Designing a minibinder for a YgjP-like metallopeptidase

The target is a YgjP-like metallopeptidase domain-containing protein from Ferrovum sp., possibly just one domain of it.

Target sequence: MRLSLDSGPTRLEGEVLYLNPGRGDITVALQRWYQAQALPFFLPRVAHYAGQLGVPLPAVALSNARRRWGSCHARGMIRLNWRLLKASLAEMDYVIAHEVAHLRHMNHGPTFRETLQCLYPNHAEAHRTLRERGFLYHAF

The starting binder has 89 residues and two helices: MDEAEILFKYLAKKLKVINKFSEKNRKLSAEFMEAMSSGGSNSKKRKKVYAKMEEFSTDFLSELEGANEYYEKQLEESEKKKKKKKKKK

Co-folded model of the target and the binder:
Amino acid sequence: MRLSLDSGPTRLEGEVLYLNPGRGDITVALQRWYQAQALPFFLPRVAHYAGQLGVPLPAVALSNARRRWGSCHARGMIRLNWRLLKASLAEMDYVIAHEVAHLRHMNHGPTFRETLQCLYPNHAEAHRTLRERGFLYHAF
Amino acid sequence: MDEAEILFKYLAKKLKVINKFSEKNRKLSAEFMEAMSSGGSNSKKRKKVYAKMEEFSTDFLSELEGANEYYEKQLEESEKKKKKKKKKK
């Protein structure tokens, strides 16, 4: 995929993303487009892990936080950083499984760790690569 | 190859798959939201939504598998080359 600037509507045609920043910043326009793609991409994975855990489907919203990839509120809402769209599938799934595990266990104690291990056995590796590569996902 | 270029190539492939599945995902997302709004009383409807989400997720991820493997391999190679350059300096 290539990026091209255009005065028309923002659209993906073949291998080219035609981006219309208008009078605004190209980076902001690209972020808006990625954010529009992100929630539909995350939702099936949230449903997958919630189903495995046997909990009701949670409410899901996007986050623009700079210091965390996800959060789970006590009322059961999950927020996912839209930049996870840029991450590997393993890193994305790790964050989603982590936040879904919080639907049962708000603290990171032994019970939480057991639940996360069941949902995503490879969580340690995915956590490590996300720490090492997170700067790429924040930069662009 | 720099890491930003690797990431953009991966994102391009991922976004093409997202675009391919966009209509199906939009319909399924609407079913998901409806199942949530009907409260906790309709477990049969929720089970159907879970099953549809699982099937969609399987198909969707299989389309991305090759791109994701390529992306991870390219980043690992770039990280190895950076370590070798530091060692030579």

The site spans the target's helical surface from Trp33 to His48, the loop around Leu57, the Leu85 to Leu89 stretch, and a patch around Arg133 and Tyr137. All structures and binding outcomes here are predictions from modelled interfaces, not measurements. Each step makes substitutions in the binder and is compared with the reference, the best design so far.

1. In helix 1, Ile18 rests on target Phe41 and Ser29 has no steady contact. What do Ile18Leu and Ser29Ala do? Result: The pair is predicted to be tolerated, and the reference stays. Leu18 lies against target Gln37 instead, perhaps an even exchange of packing, while Ala29 remains uninvolved.

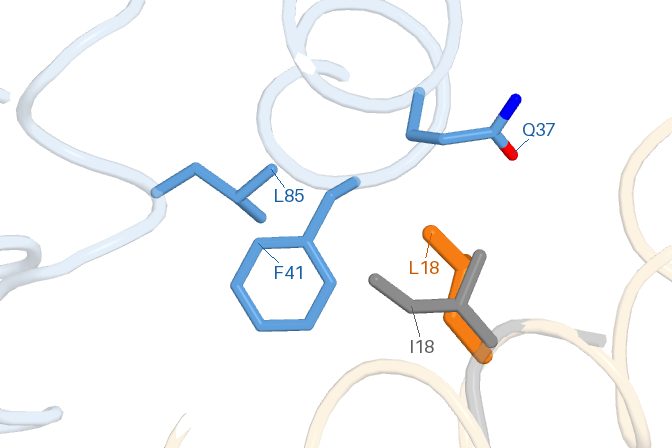
Ile18Leu near target Gln37, Phe41 and Leu85, with the old side chain gray, the new one orange and target residues blue. Each close-up shows one of several predicted models, with close polar atoms joined by dashes; the description keeps to bonds found in a majority of the models.

2. Met36 touches target Ala59, while Tyr50 in helix 2 packs against target Ala47 and Leu57 and hydrogen-bonds to the Leu57 backbone. How do Met36Glu and Tyr50Thr fare? Result: Predicted binding hardly changes, and neither is kept. Glu36 only grazes target Leu57 and Thr50 has no steady partner, so the contacts leave the tolerance unexplained.

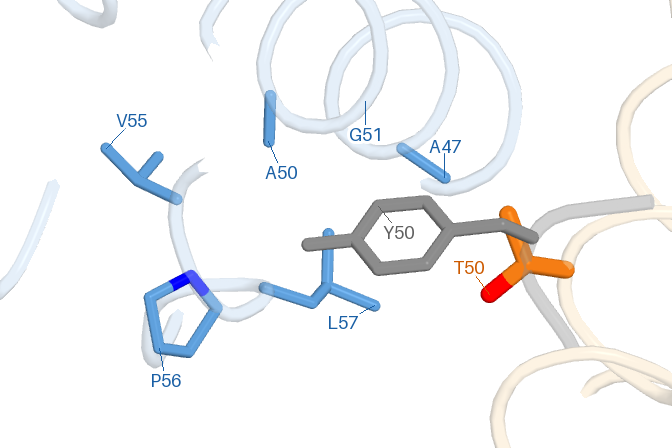
Tyr50Thr near target Ala47 and Leu57.

3. Asn25 sits on target Pro40, and Glu54 hydrogen-bonds to target His48. What follows from Asn25Ser with Glu54Met? Result: The predicted effect is negative, and the pair is dropped. No reliable pose emerges. Methionine cannot replace glutamate's hydrogen bond, but either substitution could be responsible.

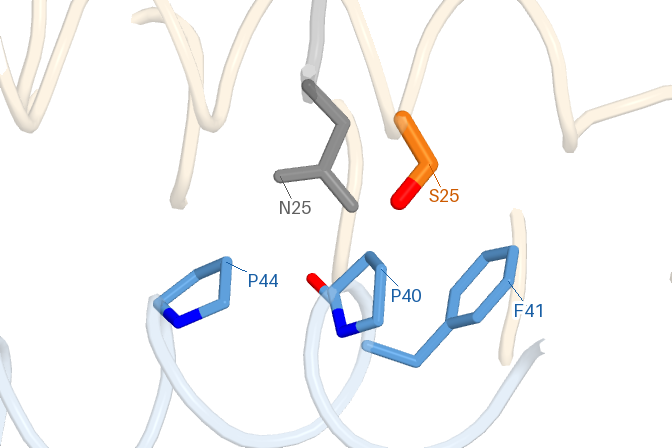
Asn25Ser near target Pro40, Phe41 and Pro44.

4. Met36 meets the target loop at Ala59. What does Met36Gln do alone? Result: The modelled interaction gets stronger, making this the reference. Gln36 lies along target Leu57, Pro58 and Ala59. A neutral amide may suit this loop's exposed backbone.

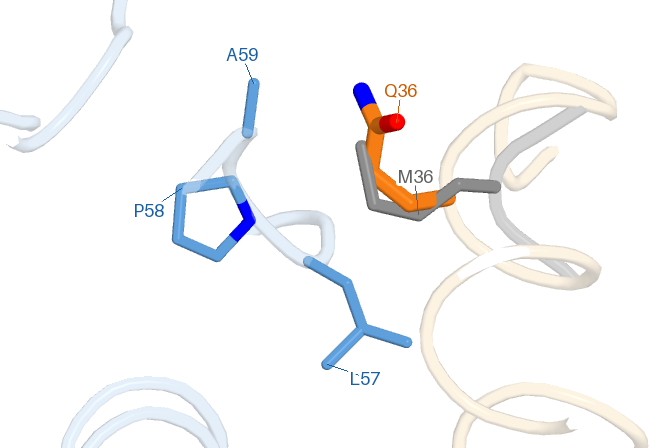
Met36Gln beside target Leu57, Pro58 and Ala59.

5. Leu7 contacts target Lys86, Leu136, Tyr137 and Phe140. Tyr50 now covers target Ala47, Ala50, Gly51 and Leu57, bonding to the target's Val55 backbone. What about Leu7His with Tyr50Leu? Result: They are expected to reduce affinity sharply and are discarded. His7 loses target Phe140, and Leu50 retains only target Ala47. Either loss may matter.

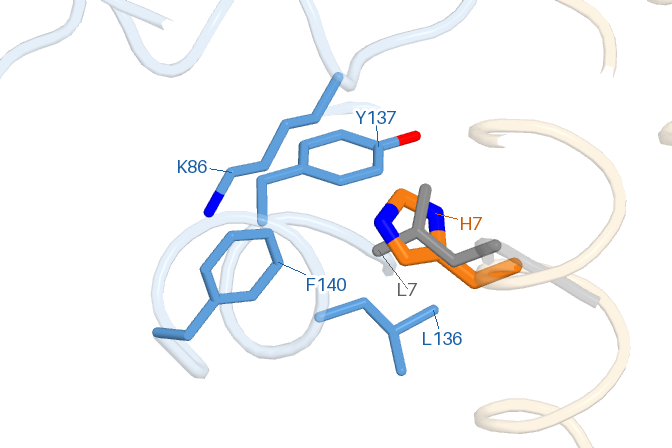
Leu7His among target Lys86, Leu136, Tyr137 and Phe140.

6. Leu15 nestles against target Met1, Trp33 and Tyr34. Tyr71 packs on target Ser88 and Tyr137, hydrogen-bonding to the latter. How do Leu15Val and Tyr71Ser fare? Result: Predicted binding is greatly impaired, so the reference stands. Val15 misses target Tyr34 and Ser71 loses steady contact, suggesting that one or both side chains are too short.

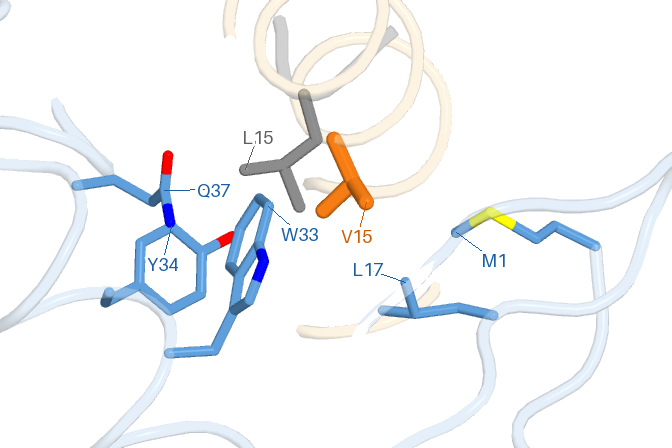
Leu15Val near target Met1, Trp33 and Tyr34.

7. Tyr50 lies by the target's Leu57 loop, and Asn68 packs on target Leu89 and hydrogen-bonds to its backbone. What do Tyr50Lys and Asn68His do? Result: The pair is predicted to be very damaging and is set aside. Without a dependable pose, charge on a nonpolar patch and a disrupted backbone bond are only possible explanations.

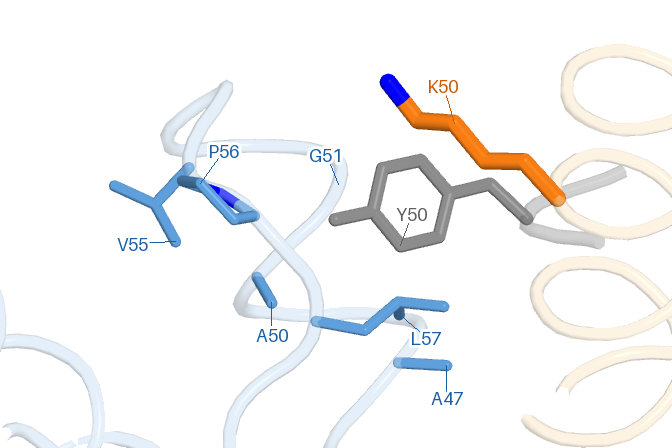
Tyr50Lys laid onto the earlier design's pose, near target Ala47 and Leu57.

8. Phe8 touches target Phe140, while Ser78 has no steady partner. What comes of Phe8Ala with Ser78Ala? Result: The modelled interaction is about as strong, and the reference stays. Neither alanine engages the target, and binder Ala4 and Leu7 also leave target Phe140, which therefore seems dispensable.

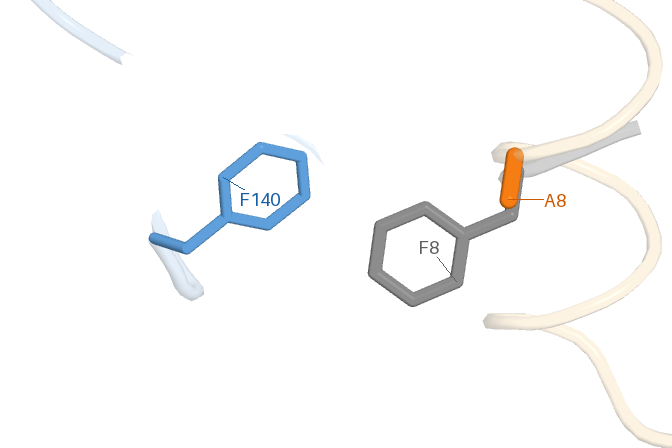
Phe8Ala beside target Phe140.

9. In helix 2, Phe56 rests on target Pro44, and Leu75 on target Arg133 and Leu136. How do Phe56Leu and Leu75Met fare? Result: They are expected to enhance affinity, and both enter the reference. Leu56 has no steady contact and Met75 keeps only target Arg133, so the contacts do not explain the gain.

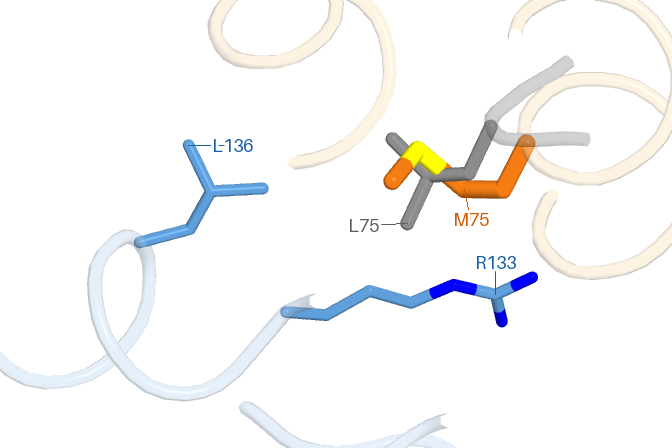
Leu75Met beside target Arg133 and Leu136.

10. Tyr50 packs on target Ala47 and Leu57, bonding to the latter's backbone, and Phe60 covers target Phe41 and Pro44. What do Tyr50Phe and Phe60Arg do? Result: The modelled interaction gets weaker, and neither is kept. Phe50 keeps the packing without the bond, while Arg60 loses target Pro44. A charged side chain may fit that nonpolar surface poorly.

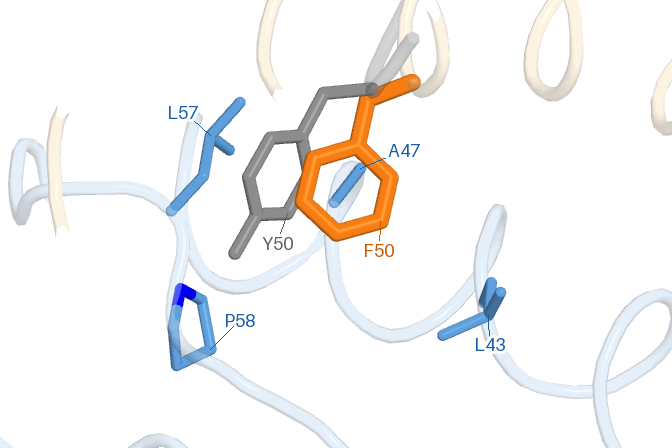
Tyr50Phe near target Ala47 and Leu57, with the old binder laid onto the new pose.

11. Ser22 in helix 1 has no steady target contact. What does Ser22Phe do? Result: The predicted effect is strongly negative, so serine stays. No trustworthy pose is found. The ring may be too bulky for the space near target Gln37 and Pro40.

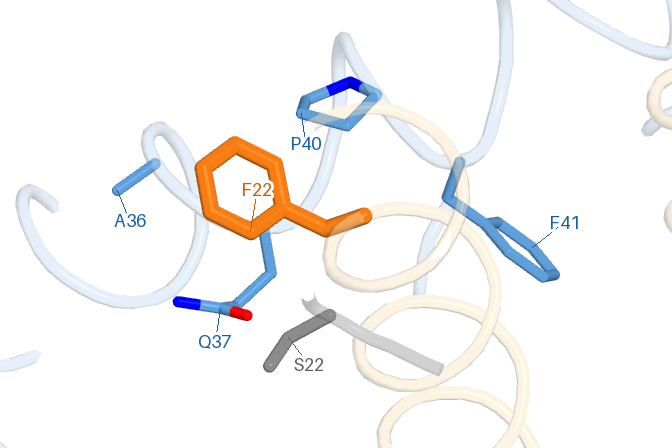
Ser22Phe laid onto the earlier design's pose, near target Ala36, Gln37, Pro40 and Phe41.

12. Tyr50 meets target Ala47 and Leu57, and Leu61 meets target Arg45 and Leu89. How does Tyr50Phe fare with Leu61Met? Result: The pair is predicted to be tolerated but is not adopted. Phe50 adds target Ala50 and Gly51, and Met61 keeps leucine's partners. The hydroxyl seems optional, which points to Phe60Arg as the likelier problem in step 10.

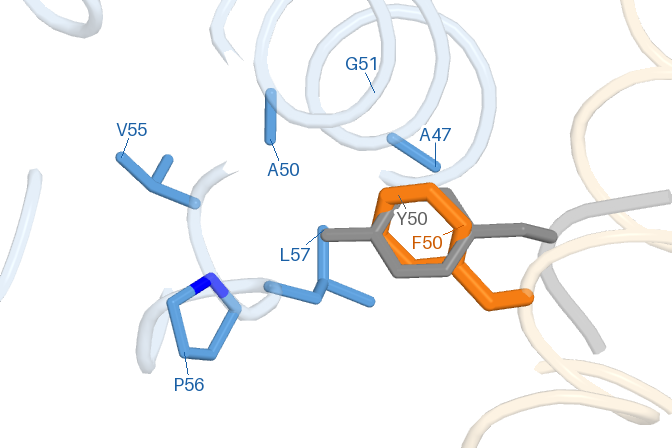
Tyr50Phe near target Ala47, Ala50, Gly51 and Leu57.

13. Asn68 hydrogen-bonds to the target's Leu89 backbone, and Glu72 lies against target Ser88. What follows from Asn68Asp with Glu72Ala? Result: They are predicted to impair binding severely and are dropped. Asp68 retains a backbone bond but packs on target Ser88 instead of Leu89, Ala72 loses contact, and binder Tyr10 releases target Ala87. The fit around this loop appears sensitive.

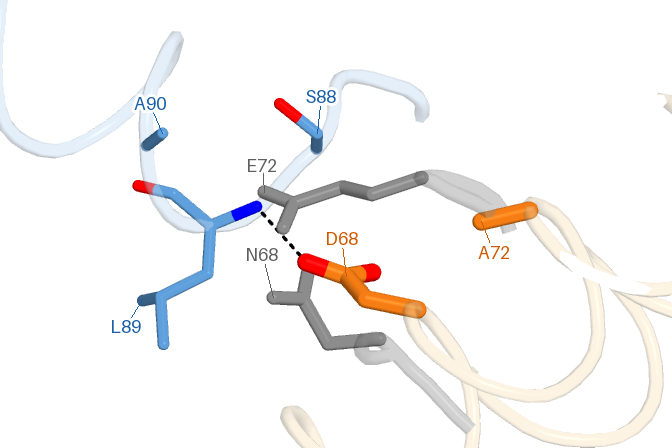
Asn68Asp and Glu72Ala beside target Ser88, Leu89 and Ala90.

14. Glu3 only brushes target Phe135 and Leu136, and Ala4 has no steady contact. What do Glu3Lys and Ala4Gly do? Result: The predicted effect is neutral, leaving the reference unchanged. Lys3 rests on target Leu136 and Gly4 stays clear, suggesting that this helix tip contributes little.

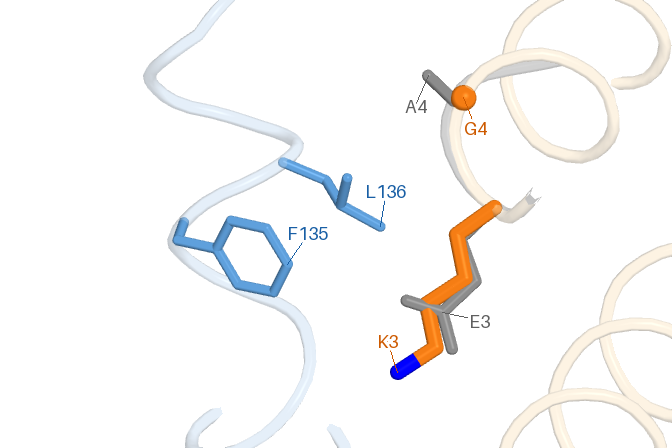
Glu3Lys and Ala4Gly near target Phe135 and Leu136.

15. Leu15 packs against target Met1, Trp33 and Tyr34. What does Leu15Trp do? Result: Expected affinity is much the same, so leucine stays. Trp15 adds target Leu17 and a hydrogen bond to target Tyr34. There seems to be room for the ring, but the extra contacts bring no clear predicted benefit.

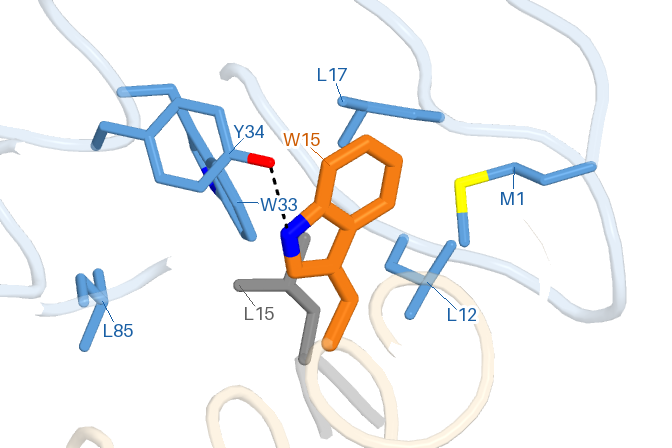
Leu15Trp among target Met1, Leu17, Trp33 and Tyr34.

16. Leu15 occupies that same aromatic patch, and Met75 leans on target Arg133. How do Leu15Arg and Met75Gly fare? Result: The modelled interaction gets far weaker, and both are discarded. The pose is uncertain. Burying a charge could be costly, as could a glycine that removes packing and loosens the helix.

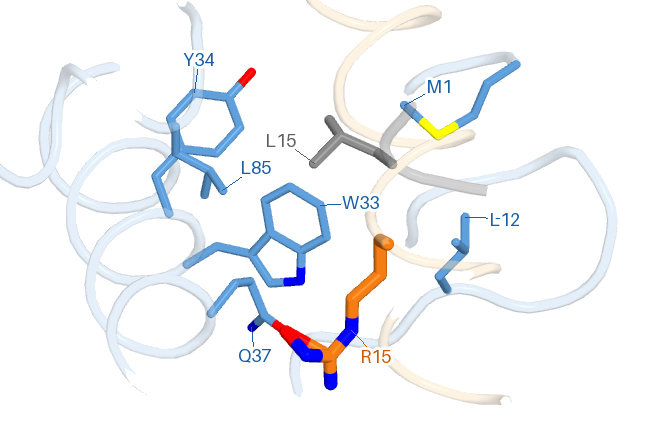
Leu15Arg near target Met1, Trp33 and Tyr34.

17. Phe8 now lacks steady contact, while Leu11 packs on target Lys86. What comes of Phe8Leu with Leu11Ala? Result: A large drop in affinity is expected, so the reference holds. No reliable pose forms. Since position 8 accepted alanine in step 8, shortening Leu11 is the likelier cause.

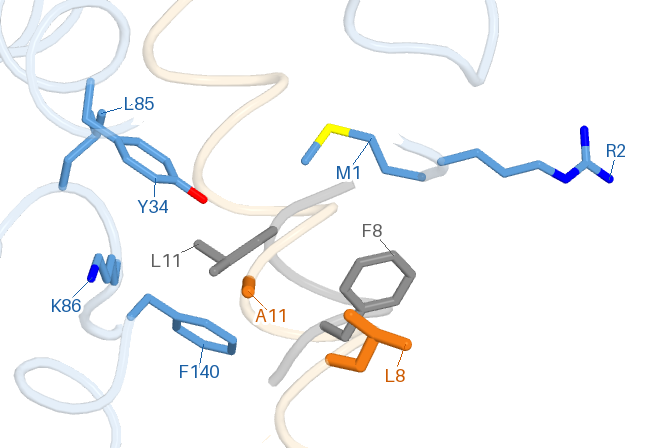
Leu11Ala and Phe8Leu laid onto the earlier design's pose, near target Tyr34, Lys86 and Phe140.

18. Leu7 touches target Leu136, Tyr137 and Phe140, and Leu15 touches target Met1, Trp33 and Tyr34. What do Leu7His and Leu15Met do? Result: The pair is predicted to be advantageous and becomes the reference. His7 keeps target Leu136 and Tyr137 and hydrogen-bonds to the target's Lys86 backbone. Met15 exchanges target Met1 for Gln37 and Leu85. Either may help, and Leu7His alone now looks unlikely to explain step 5.

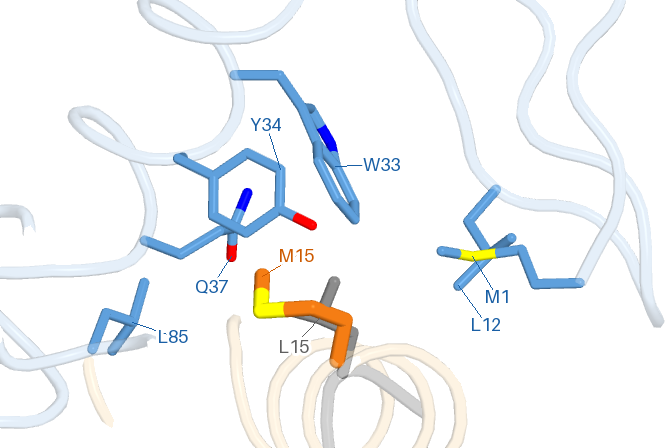
Leu15Met among target Trp33, Tyr34, Gln37 and Leu85.

19. Ser22 now hydrogen-bonds to target Gln37, and Ser57 to target Arg45. How do Ser22Phe and Ser57His fare? Result: They are predicted to be very damaging, and neither is kept. No dependable pose appears. Ser22Phe did this alone in step 11, so little can be inferred about His57.

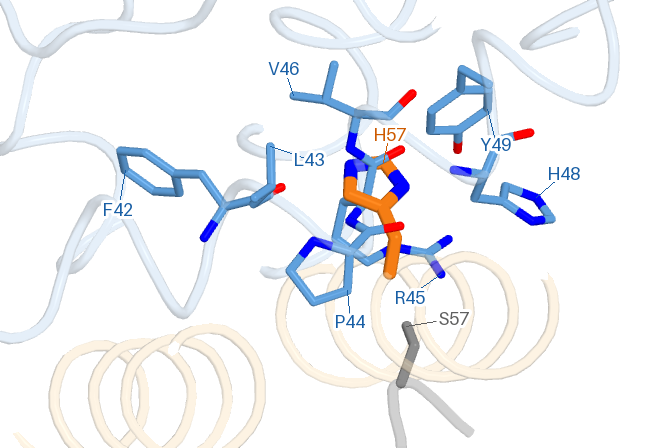
Ser57His laid onto the earlier design's pose, near target Pro44, Arg45 and His48.

The best design comes from step 18 and carries Leu7His, Leu15Met, Met36Gln, Phe56Leu and Leu75Met. It is predicted to bind far better than the start, with a confidently modelled interface.

Final sequence: MDEAEIHFKYLAKKMKVINKFSEKNRKLSAEFMEAQSSGGSNSKKRKKVYAKMEELSTDFLSELEGANEYYEKQMEESEKKKKKKKKKK

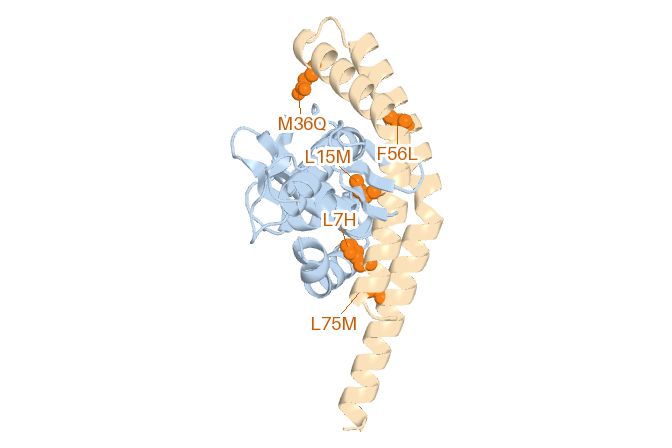
The final complex, with the target pale blue, the binder pale orange and side chains that differ from the start as orange spheres.

For this target, the predictions favor nonpolar packing framed by hydrogen bonds. On the binder, that means leucine at 11, a sizeable uncharged side chain at 15 against target Trp33 and Tyr34, and phenylalanine at 60 over target Phe41 and Pro44. Binder His7, Tyr10, Lys14 and Asn68 bond to the target backbone from Leu85 to Leu89, with Tyr71 and Glu72 packing on target Ser88. Binder Glu54 pairs with target His48, and Met75 rests on target Arg133.

The clearest preferences, each tested alone, are glutamine over methionine at binder position 36, which finally bonds to the target's Leu57 backbone, and small serine over phenylalanine at 22. Binder positions 3, 4, 8, 29 and 78 appear permissive, while 50 accepts phenylalanine or threonine but fares badly in pairs containing leucine or lysine there. On the less certain evidence of paired substitutions, the predictions also favor avoiding arginine at binder positions 15 and 60, shorter side chains at 11, 71 and 72, glycine at 75, and replacement of Asn68.